# Shaping an antibody against a Sphingomonas DUF6894 protein

The target is a DUF6894 domain-containing protein from Sphingomonas, possibly just one domain of it. The site combines a helical face, bearing hydrophobic and charged side chains, with a neighboring strand and loop.

Target sequence: MPIYYFEIADANPAIPCVGENLPSLAAARCFALKYAGLLIRDQGEVFWGGEEWVMTVSDVNHLTMFTIMICSTDAPATLNLKMLI

Starting antibody Fv: VH: EVQLQESGPSLVKPSQTLSLTCSVTGDSVTNNEASWIRKFPGNKLEYMGYIGVNGSTYYHPSLKSRISITRDTSKNQYYLQLNSVTTEDTATYYCASNNEEVWGAGTTVTVSS VL: DIVLTQSPATLSVTPGDSVSLSCRASQSILLFLHWYQQKSHESPRLLIKYAEILESGIPSRFSGSGSGTDFTLSINSVETEDFGMYFCQQRYTLPYTFGGGTKLEIK

Structure prediction before any mutation:
């Protein structure tokens, strides 16, 4: 079975790279989505402030197969409130 | 297939230095990371530290002042050195590789006067 | 340090019984929980990686589940070779830590 690596860029605290043998790219996508869901569930409170999470999934040769990016964007109403403070 | 075997003294006196060797067969230490783990009497396991593929090390904070993990690429061995031992360092010591997927048989070290 | 609490400390069963072993983390470790078996006079053997992925060569009667803080190792129809100690390990943050273990013994 091919090996896939799942890495989270710039995590604080640093999150270990996951390396796992999975039968296909489709299986790697499913695993990546499950893992991303856990990040949102368990670490979502430290996310706001314009930060993003980028998960990079690569093969045995470290060739990027796909990425998942999770980010937030404030609307103008929220920006105006910050300016009044 | 990677195989690991620990060796070293079974008895060390307090205040001395414990030195253990992990001999590797089936692959090169330059292609692998290695960890040292010990099991105390009473079945408590402690992760002591590792040496990475690039030779970088991590040490458990409680051991950082007296531990050293090294390797010798020509002998294909990893080493653990633990200075200033006490009876509390009595344990079975394991080397492990491949994110603890492969373990040595372990070596029991008693620290006693 | 992240504390892992395993329960029960001892589990007495008859071969053929199905059992579940618990591991709880003091904070979320996402999926970074591994399960090991250690029989008398042997080194630990990796059973489960990342909470639920079965290691190659491990019988399919072993399974793992859980995420975050609550994790379970299940053995469907215990066999005589399964008796021994079971440890969980978190590999989320350094220092990596182990649970206190569960002893699986014959009734």
């Amino acid at each position: 079975m091919p090996i896939y690596y799942f890495e989270i860029a710039d995590a604080n605290p640093a999150i270990p790279c996951v390396g796992e043998n999975l039968p296909s790219l489709a299986a790697a996508r499913c695993f990546a989505l499950k893992y991303a869901g856990l990040l949102i569930r368990d670490q979502g409170e430290v996310f706001w402030g314009g930060e993003e999470w980028v998960m990079t999934v690569s093969d045995v040769n470290h060739l990027t197969m796909f990425t998942i990016m999770i980010c937030s964007t404030d609307a103008p109403a929220t920006l105006n409130l910050k300016m009044l403070i | 297939e990677v195989q690991l075997q620990e060796s070293g003294p079974s008895l060390v006196k307090p205040s001395q230095t414990l030195s253990l060797t992990c001999s590797v067969t089936g692959d090169s230490v330059t292609n692998n990371e290695a960890s040292w783990i010990r099991k105390f009497p009473g079945n408590k396991l402690e992760y002591m530290g590792y040496i990475g593929v690039n030779g970088s090390t991590y040490y458990h904070p409680s051991l950082k002042s007296r531990i050293s993990i090294t390797r010798d690429t020509s002998k294909n061995q990893y080493y653990l050195q633990l200075n200033s031992v006490t009876t509390e360092d009595t344990a079975t010591y394991y080397c492990a590789s491949n994110n603890e997927e492969v373990w040595g048989a372990g070596t029991t070290v008693t620290v006693s006067s | 340090d992240i504390v892992l609490t395993q329960s029960p400390a001892t589990l007495s069963v008859t071969p053929g019984d199905s059992v579940s072993l618990s591991c709880r983390a003091s904070q979320s470790i996402l999926l970074f929980l591994h399960w090991y078996q250690q029989k008398s006079h042997e080194s630990p053997r990796l059973l489960i990686k990342y909470a639920e992925i079965l290691e190659s060569g491990i019988p399919s009667r072993f399974s793992g589940s859980g995420s975050g803080t609550d994790f379970t190792l299940s053995i469907n129809s215990v066999e005589t070779e399964d008796f021994g100690m079971y440890f969980c390990q978190q590999r989320y943050t350094l220092p990596y830590t182990f649970g206190g273990g569960t002893k699986l013994e014959i009734k």

Numbering runs sequentially along each chain. Each step makes substitutions in the parent, the best design so far. All structures and effects here come from computation, and none is measured experimentally.

## Step 1

Light-chain L31 rests against target F31, Y35 and L38, and light-chain Y50 against target V18. What do L31D and Y50W do?

Predicted affinity decreases sharply, and the parent stays. No reliable binding arrangement emerges. Burying aspartate among hydrophobic residues is probably costly, though the bulky tryptophan may contribute.

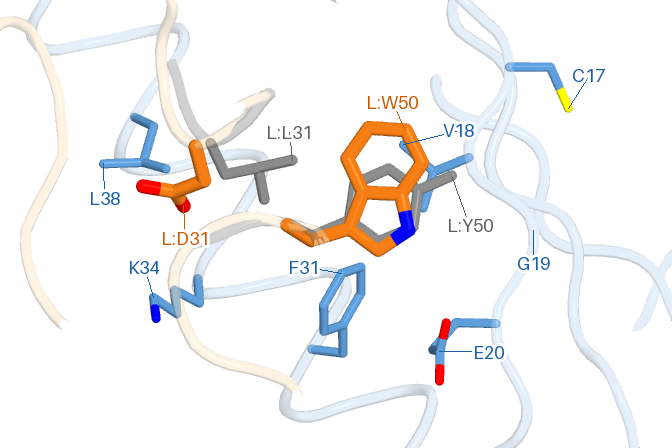
Light-chain L31D and Y50W overlaid on the parent's pose, with old side chains gray, new ones orange and target residues, including V18, F31 and L38, blue. In every panel, a dashed line is a polar contact in that particular model; the text counts only contacts that most of the models share.

## Step 2

Light-chain F32 touches target I15, P16, V18 and Y35, and light-chain Y50 also meets that valine. How do F32V and Y50N fare?

Predicted affinity is about unchanged, so the parent remains. Valine only grazes target V18 and Y35, while asparagine hydrogen-bonds to E20 and touches F31. Gains may offset losses.

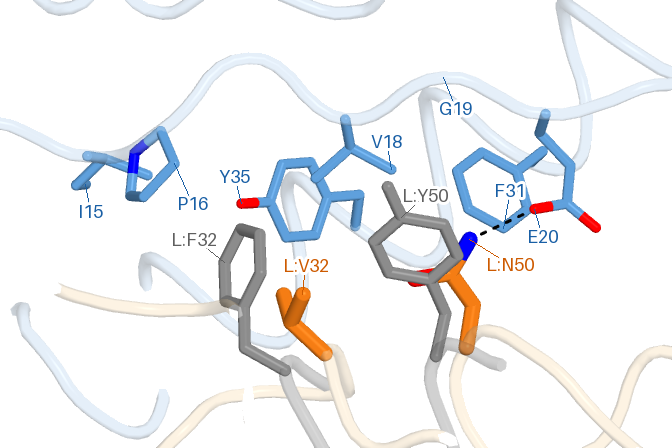
Light-chain F32V and Y50N near target V18, E20, F31 and Y35.

## Step 3

Light-chain L30 lies against target L38, L39 and D42, while light-chain T93 and L94 have no stable partners. What follows from L30I, T93Y and L94R?

The predicted effect is positive, and all three carry forward. Isoleucine additionally reaches target Y35, light-chain Y93 and Y92 meet target P16, and arginine makes no lasting contact. Aromatic rings suit proline, so better coverage of that loop may help.

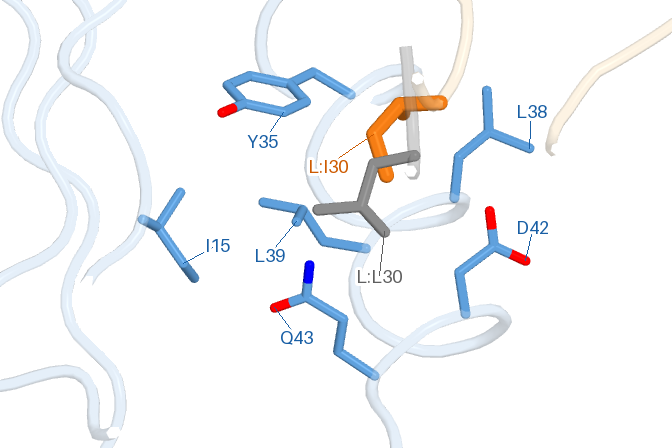
Light-chain L30I near target Y35, L38, L39 and D42.

## Step 4

Light-chain S28 hydrogen-bonds to target D42, light-chain Y93 touches target P16, and heavy-chain V53 has no stable partner. What about light-chain S28Y and Y93F with heavy-chain V53I?

Predicted affinity is far lower, and the parent stays. The variant cannot be placed reliably, so contacts offer no explanation. Tyrosine may be too large for serine's place.

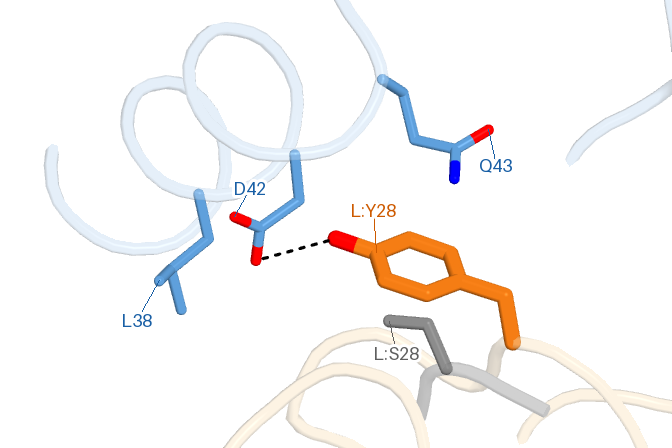
Light-chain S28Y near target L38, D42 and Q43.

## Step 5

Light-chain F32 now contacts target V18, F31 and Y35. Light-chain Y50 hydrogen-bonds to target E20 and touches F31, while light-chain E52 forms a salt bridge with target K34. What do F32G, Y50R and E52L do?

The predicted effect is strongly negative, and none is kept. No dependable pose is found, plausibly because a ring and a salt bridge disappear together.

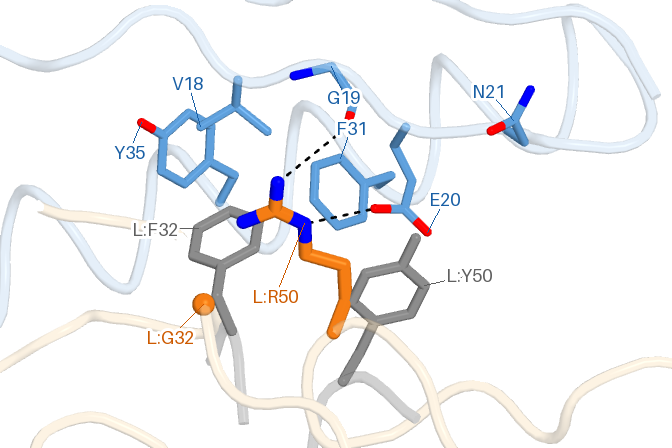
Light-chain F32G and Y50R near target V18, E20, F31 and Y35.

## Step 6

With light-chain F32 still against target V18, F31 and Y35, and light-chain Y50 against target E20 and F31, how do F32M and Y50V fare?

Predicted affinity increases greatly, making this the parent. Methionine keeps the ring's partners, and valine keeps tyrosine's without the hydrogen bond. Heavy-chain E101 and light-chain K49 gain contact with target N21. The slimmer pair may let the antibody settle closer to that strand.

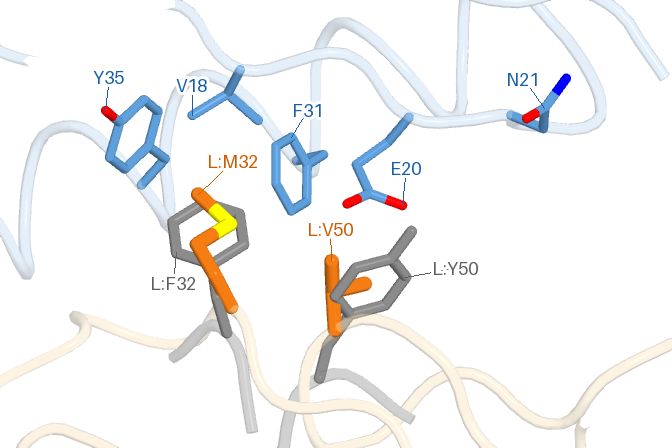
Light-chain F32M and Y50V near target V18, E20, F31 and Y35.

## Step 7

Heavy-chain E101 touches target N21, and light-chain L31 nestles among target F31, K34, Y35 and L38. What comes of E101I and L31K?

Predicted affinity decreases steeply, and the parent stands. The pose shifts: lysine pairs with target D42 but approaches the like-charged R41 and leaves the aromatic rings, while isoleucine only brushes N21. Lost hydrophobic contact is a likely cost.

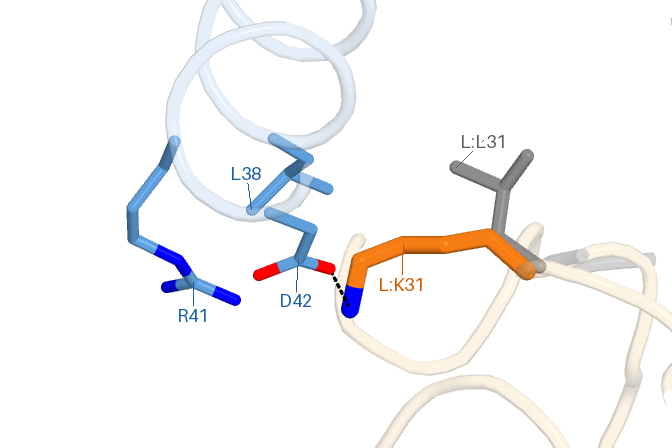
Light-chain L31K near target L38, R41 and D42, with the parent overlaid on the new pose.

## Step 8

Heavy-chain E101 meets target N21, and light-chain V50 meets target E20 and F31. What happens with E101S and V50Y?

The predicted effect is roughly neutral, and neither is kept. In a different pose, tyrosine hydrogen-bonds to target E20 and also reaches V18 and Y35, while serine has no stable partner. Valine is apparently not the only workable choice.

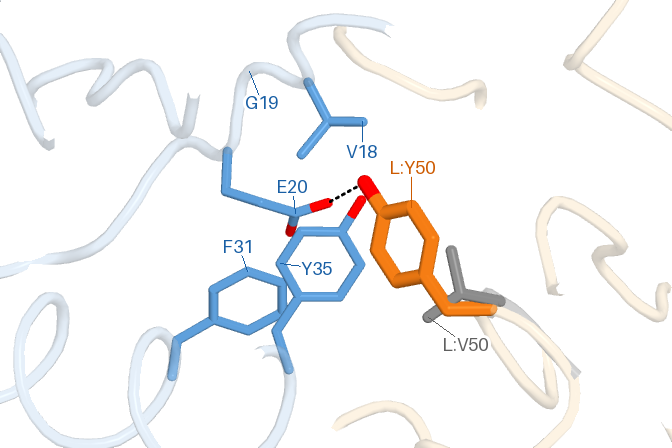
Light-chain V50Y near target V18, E20, F31 and Y35, with the parent overlaid on the new pose.

## Step 9

Light-chain Y92 touches target P16 and V18 and hydrogen-bonds to Y35. Light-chain Y93 touches target P16 and hydrogen-bonds to Q43. What do Y92G and Y93K do?

Predicted affinity is much lower, so the parent remains. The pose shifts, with glycine scarcely reaching target P16 and lysine unengaged. The rings probably help hold the antibody in position.

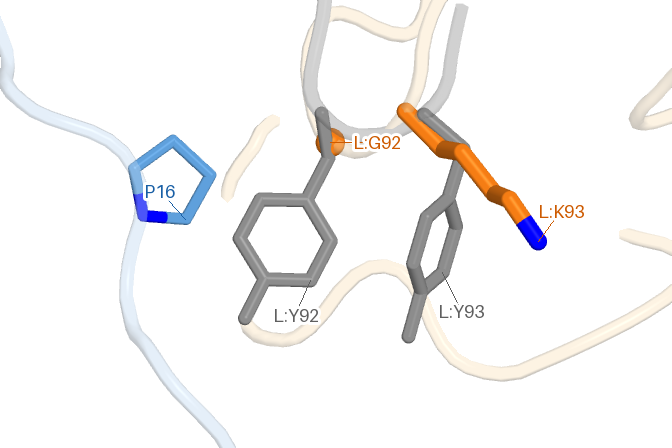
Light-chain Y92G and Y93K near target P16, with the parent overlaid on the new pose.

## Step 10

Heavy-chain G52 has no stable partner, while light-chain M32 contacts target V18, F31 and Y35. How do G52E and M32F fare?

Predicted affinity is higher, and both carry forward. Glutamate lies against target Y5 and hydrogen-bonds to H62, while heavy-chain E33, N98 and N99 gain contacts with target I3, N21 and M1, respectively. Phenylalanine keeps methionine's partners. The broader heavy-chain interface may explain the gain, though neither substitution is tested alone.

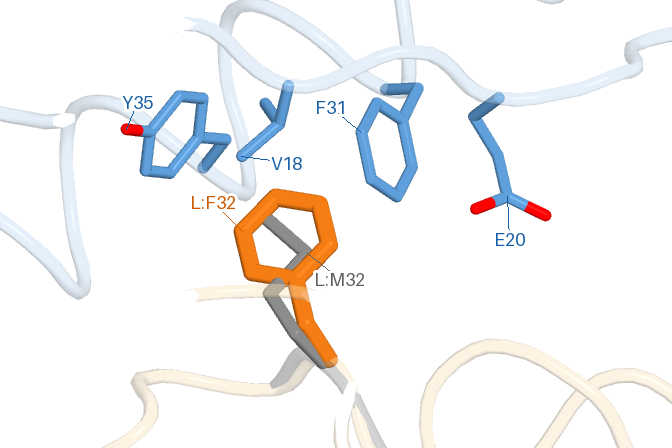
Light-chain M32F near target V18, F31 and Y35.

## Step 11

Light-chain S28 hydrogen-bonds to target D42, and light-chain R94 now bonds to the backbone of target C17. What follows from S28E and R94A?

The predicted effect is strongly negative, and the parent stays. The antibody sits differently, with neither new residue engaged. Repulsion between glutamate and target D42, loss of the backbone bond, or both could be responsible.

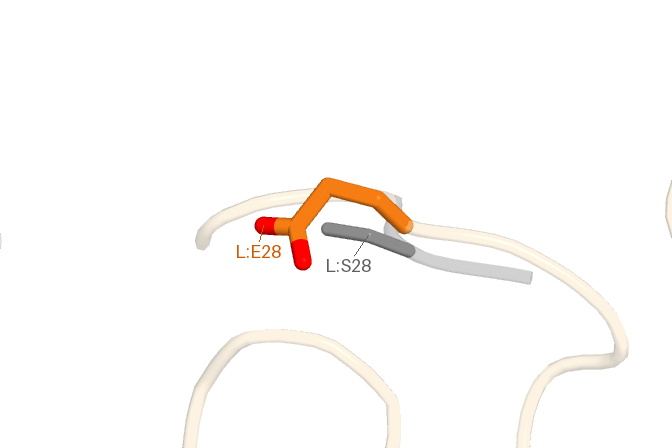
Light-chain S28E, with the parent overlaid on the new pose and no target residue close enough to draw.

## Step 12

The backbone of heavy-chain N98 hydrogen-bonds to target N21, and light-chain V50 touches target E20 and F31. What about N98R and V50F?

Predicted affinity decreases greatly, and neither is kept. Phenylalanine retains valine's partners, but arginine only skims target N21, and heavy-chain contacts with target I3, Y5 and H62 are lost. Added bulk may push the heavy chain away.

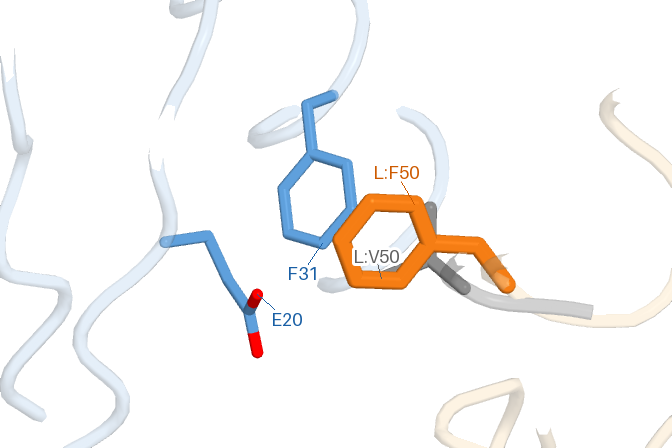
Light-chain V50F near target E20 and F31.

## Step 13

Light-chain K49, a framework residue, hydrogen-bonds to target N21, and light-chain E52 pairs with target K34. What do K49A and E52Q do?

Predicted affinity is lower, so the parent stands. Alanine loses hold of target N21, and glutamine replaces the salt bridge to K34 with a hydrogen bond. Either loss could account for the decline.

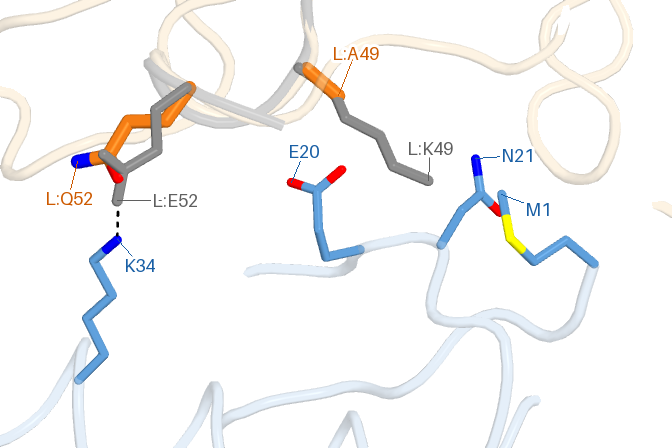
Light-chain K49A and E52Q near target E20, N21 and K34.

## Step 14

Heavy-chain V53 now touches target V60, and light-chain F32 contacts target V18, F31 and Y35. What comes of V53I and F32L?

Predicted affinity is far lower, and the parent remains. Isoleucine still meets target V60, but leucine trades F31 for E20. Hydrogen bonds rearrange, and light-chain Y92 loses its bond to target Y35. Shape may matter beyond hydrophobicity, although these contacts hardly explain so large a drop.

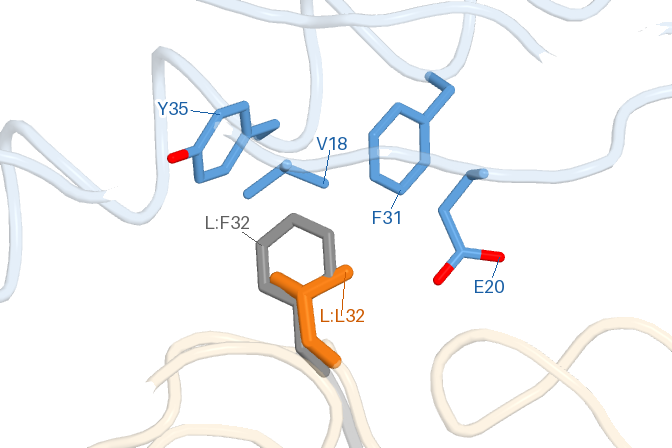
Light-chain F32L near target V18, E20, F31 and Y35.

## Step 15

Heavy-chain N99 hydrogen-bonds to the backbone of target M1 and touches I3. Light-chain Y92 meets target P16 and V18 and bonds to Y35. How do N99G and Y92W fare?

The predicted effect is strongly negative, and neither carries forward. Glycine disengages, and heavy-chain bonds to target Y5 and H62 vanish. Tryptophan touches target Y35 and L39 without the hydrogen bond. Either substitution might unseat the heavy chain.

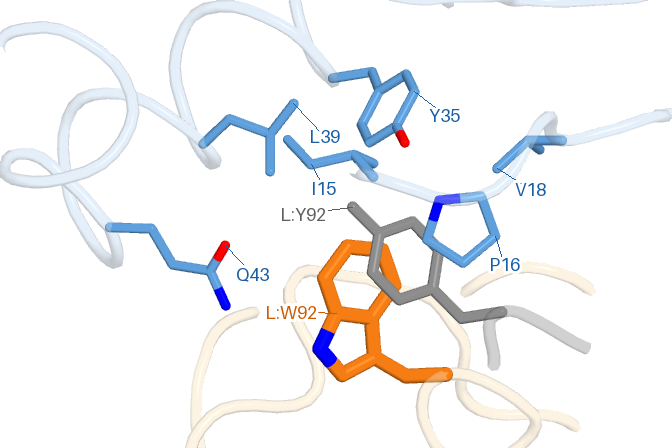
Light-chain Y92W near target P16, V18, Y35 and L39.

## Step 16

Heavy-chain E33 touches target I3 and hydrogen-bonds to Y5, while light-chain Y92 spans target P16, V18 and Y35. What happens with E33Y and Y92W?

Predicted affinity decreases sharply, and the parent stays. The new tyrosine finds no stable partner, tryptophan meets target I15, Y35 and L39, and heavy-chain contacts with target V60 and H62 are lost. Tryptophan is again a suspect, but is never tested alone.

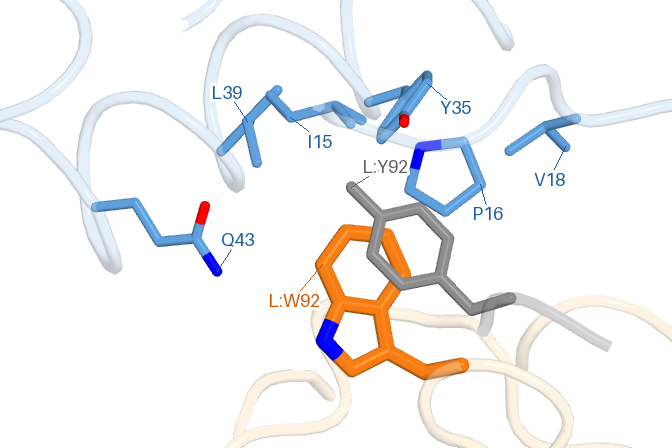
Light-chain Y92W near target I15, Y35 and L39.

## Step 17

Light-chain I30 lies along target Y35, L38, L39 and D42, while light-chain R91 grazes target V18. What do I30Y and R91M do?

Predicted affinity is much lower, and neither is kept. In a different pose, tyrosine contacts target P13 and methionine brushes P16. The ring may not fit isoleucine's place on the helix.

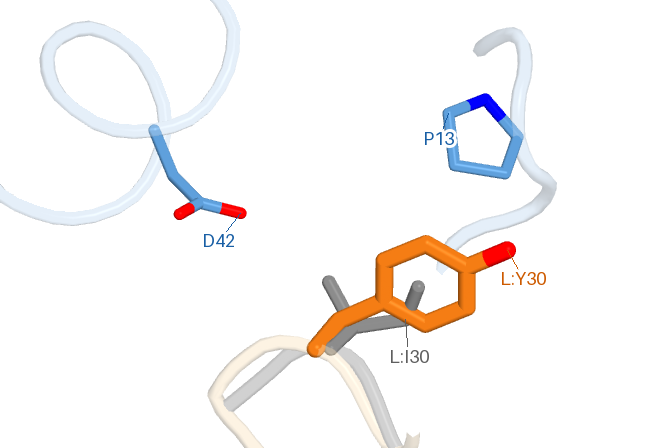
Light-chain I30Y near target P13 and D42, with the parent overlaid on the new pose.

## Step 18

Light-chain L31 contacts target F31, K34, Y35 and L38, and light-chain Y93 engages target P16 and Q43. What follows from L31E and Y93P?

The predicted effect is negative, so the parent stands. Glutamate forms a salt bridge with target K34 but leaves the aromatic rings, proline scarcely reaches P16, and contacts with D42 are lost. Charge pairing apparently cannot repay these losses.

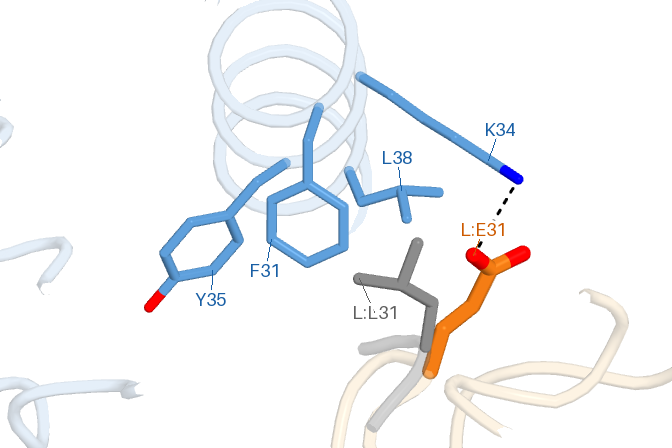
Light-chain L31E near target F31, K34, Y35 and L38.

## What this target wants

The best design comes from step 10, with predicted affinity far higher than at the start. It carries heavy-chain G52E and light-chain L30I, Y50V, T93Y and L94R.

Final sequence: VH: EVQLQESGPSLVKPSQTLSLTCSVTGDSVTNNEASWIRKFPGNKLEYMGYIEVNGSTYYHPSLKSRISITRDTSKNQYYLQLNSVTTEDTATYYCASNNEEVWGAGTTVTVSS VL: DIVLTQSPATLSVTPGDSVSLSCRASQSIILFLHWYQQKSHESPRLLIKVAEILESGIPSRFSGSGSGTDFTLSINSVETEDFGMYFCQQRYYRPYTFGGGTKLEIK

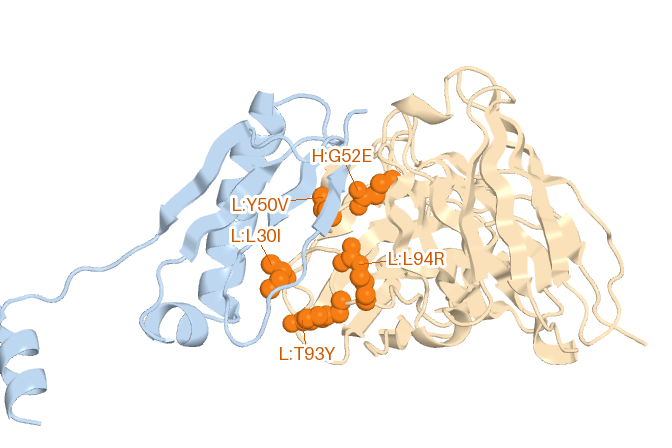
The final complex, with the target pale blue, the binder pale orange and side chains that differ from the start as orange spheres.

The predictions favor a hydrophobic center, with aliphatic light-chain I30 and L31 on the target helix and phenylalanine or methionine at light-chain 32. Light-chain Y92 and Y93 cover target P16, and light-chain 50 accommodates valine or, in another pose, tyrosine.

Around that center, they favor matched polar partners: light-chain S28, K49, E52 and R94 for target D42, N21, K34 and the C17 backbone, respectively. Heavy-chain E33, E52 and N99 extend the hydrogen bonding to target Y5, H62 and M1.

They disfavor charge at light-chain 31, large rings at light-chain 28 or 30, an acid facing target D42, and replacement of light-chain Y92 or Y93. Because every step combines substitutions, each of these preferences remains an inference.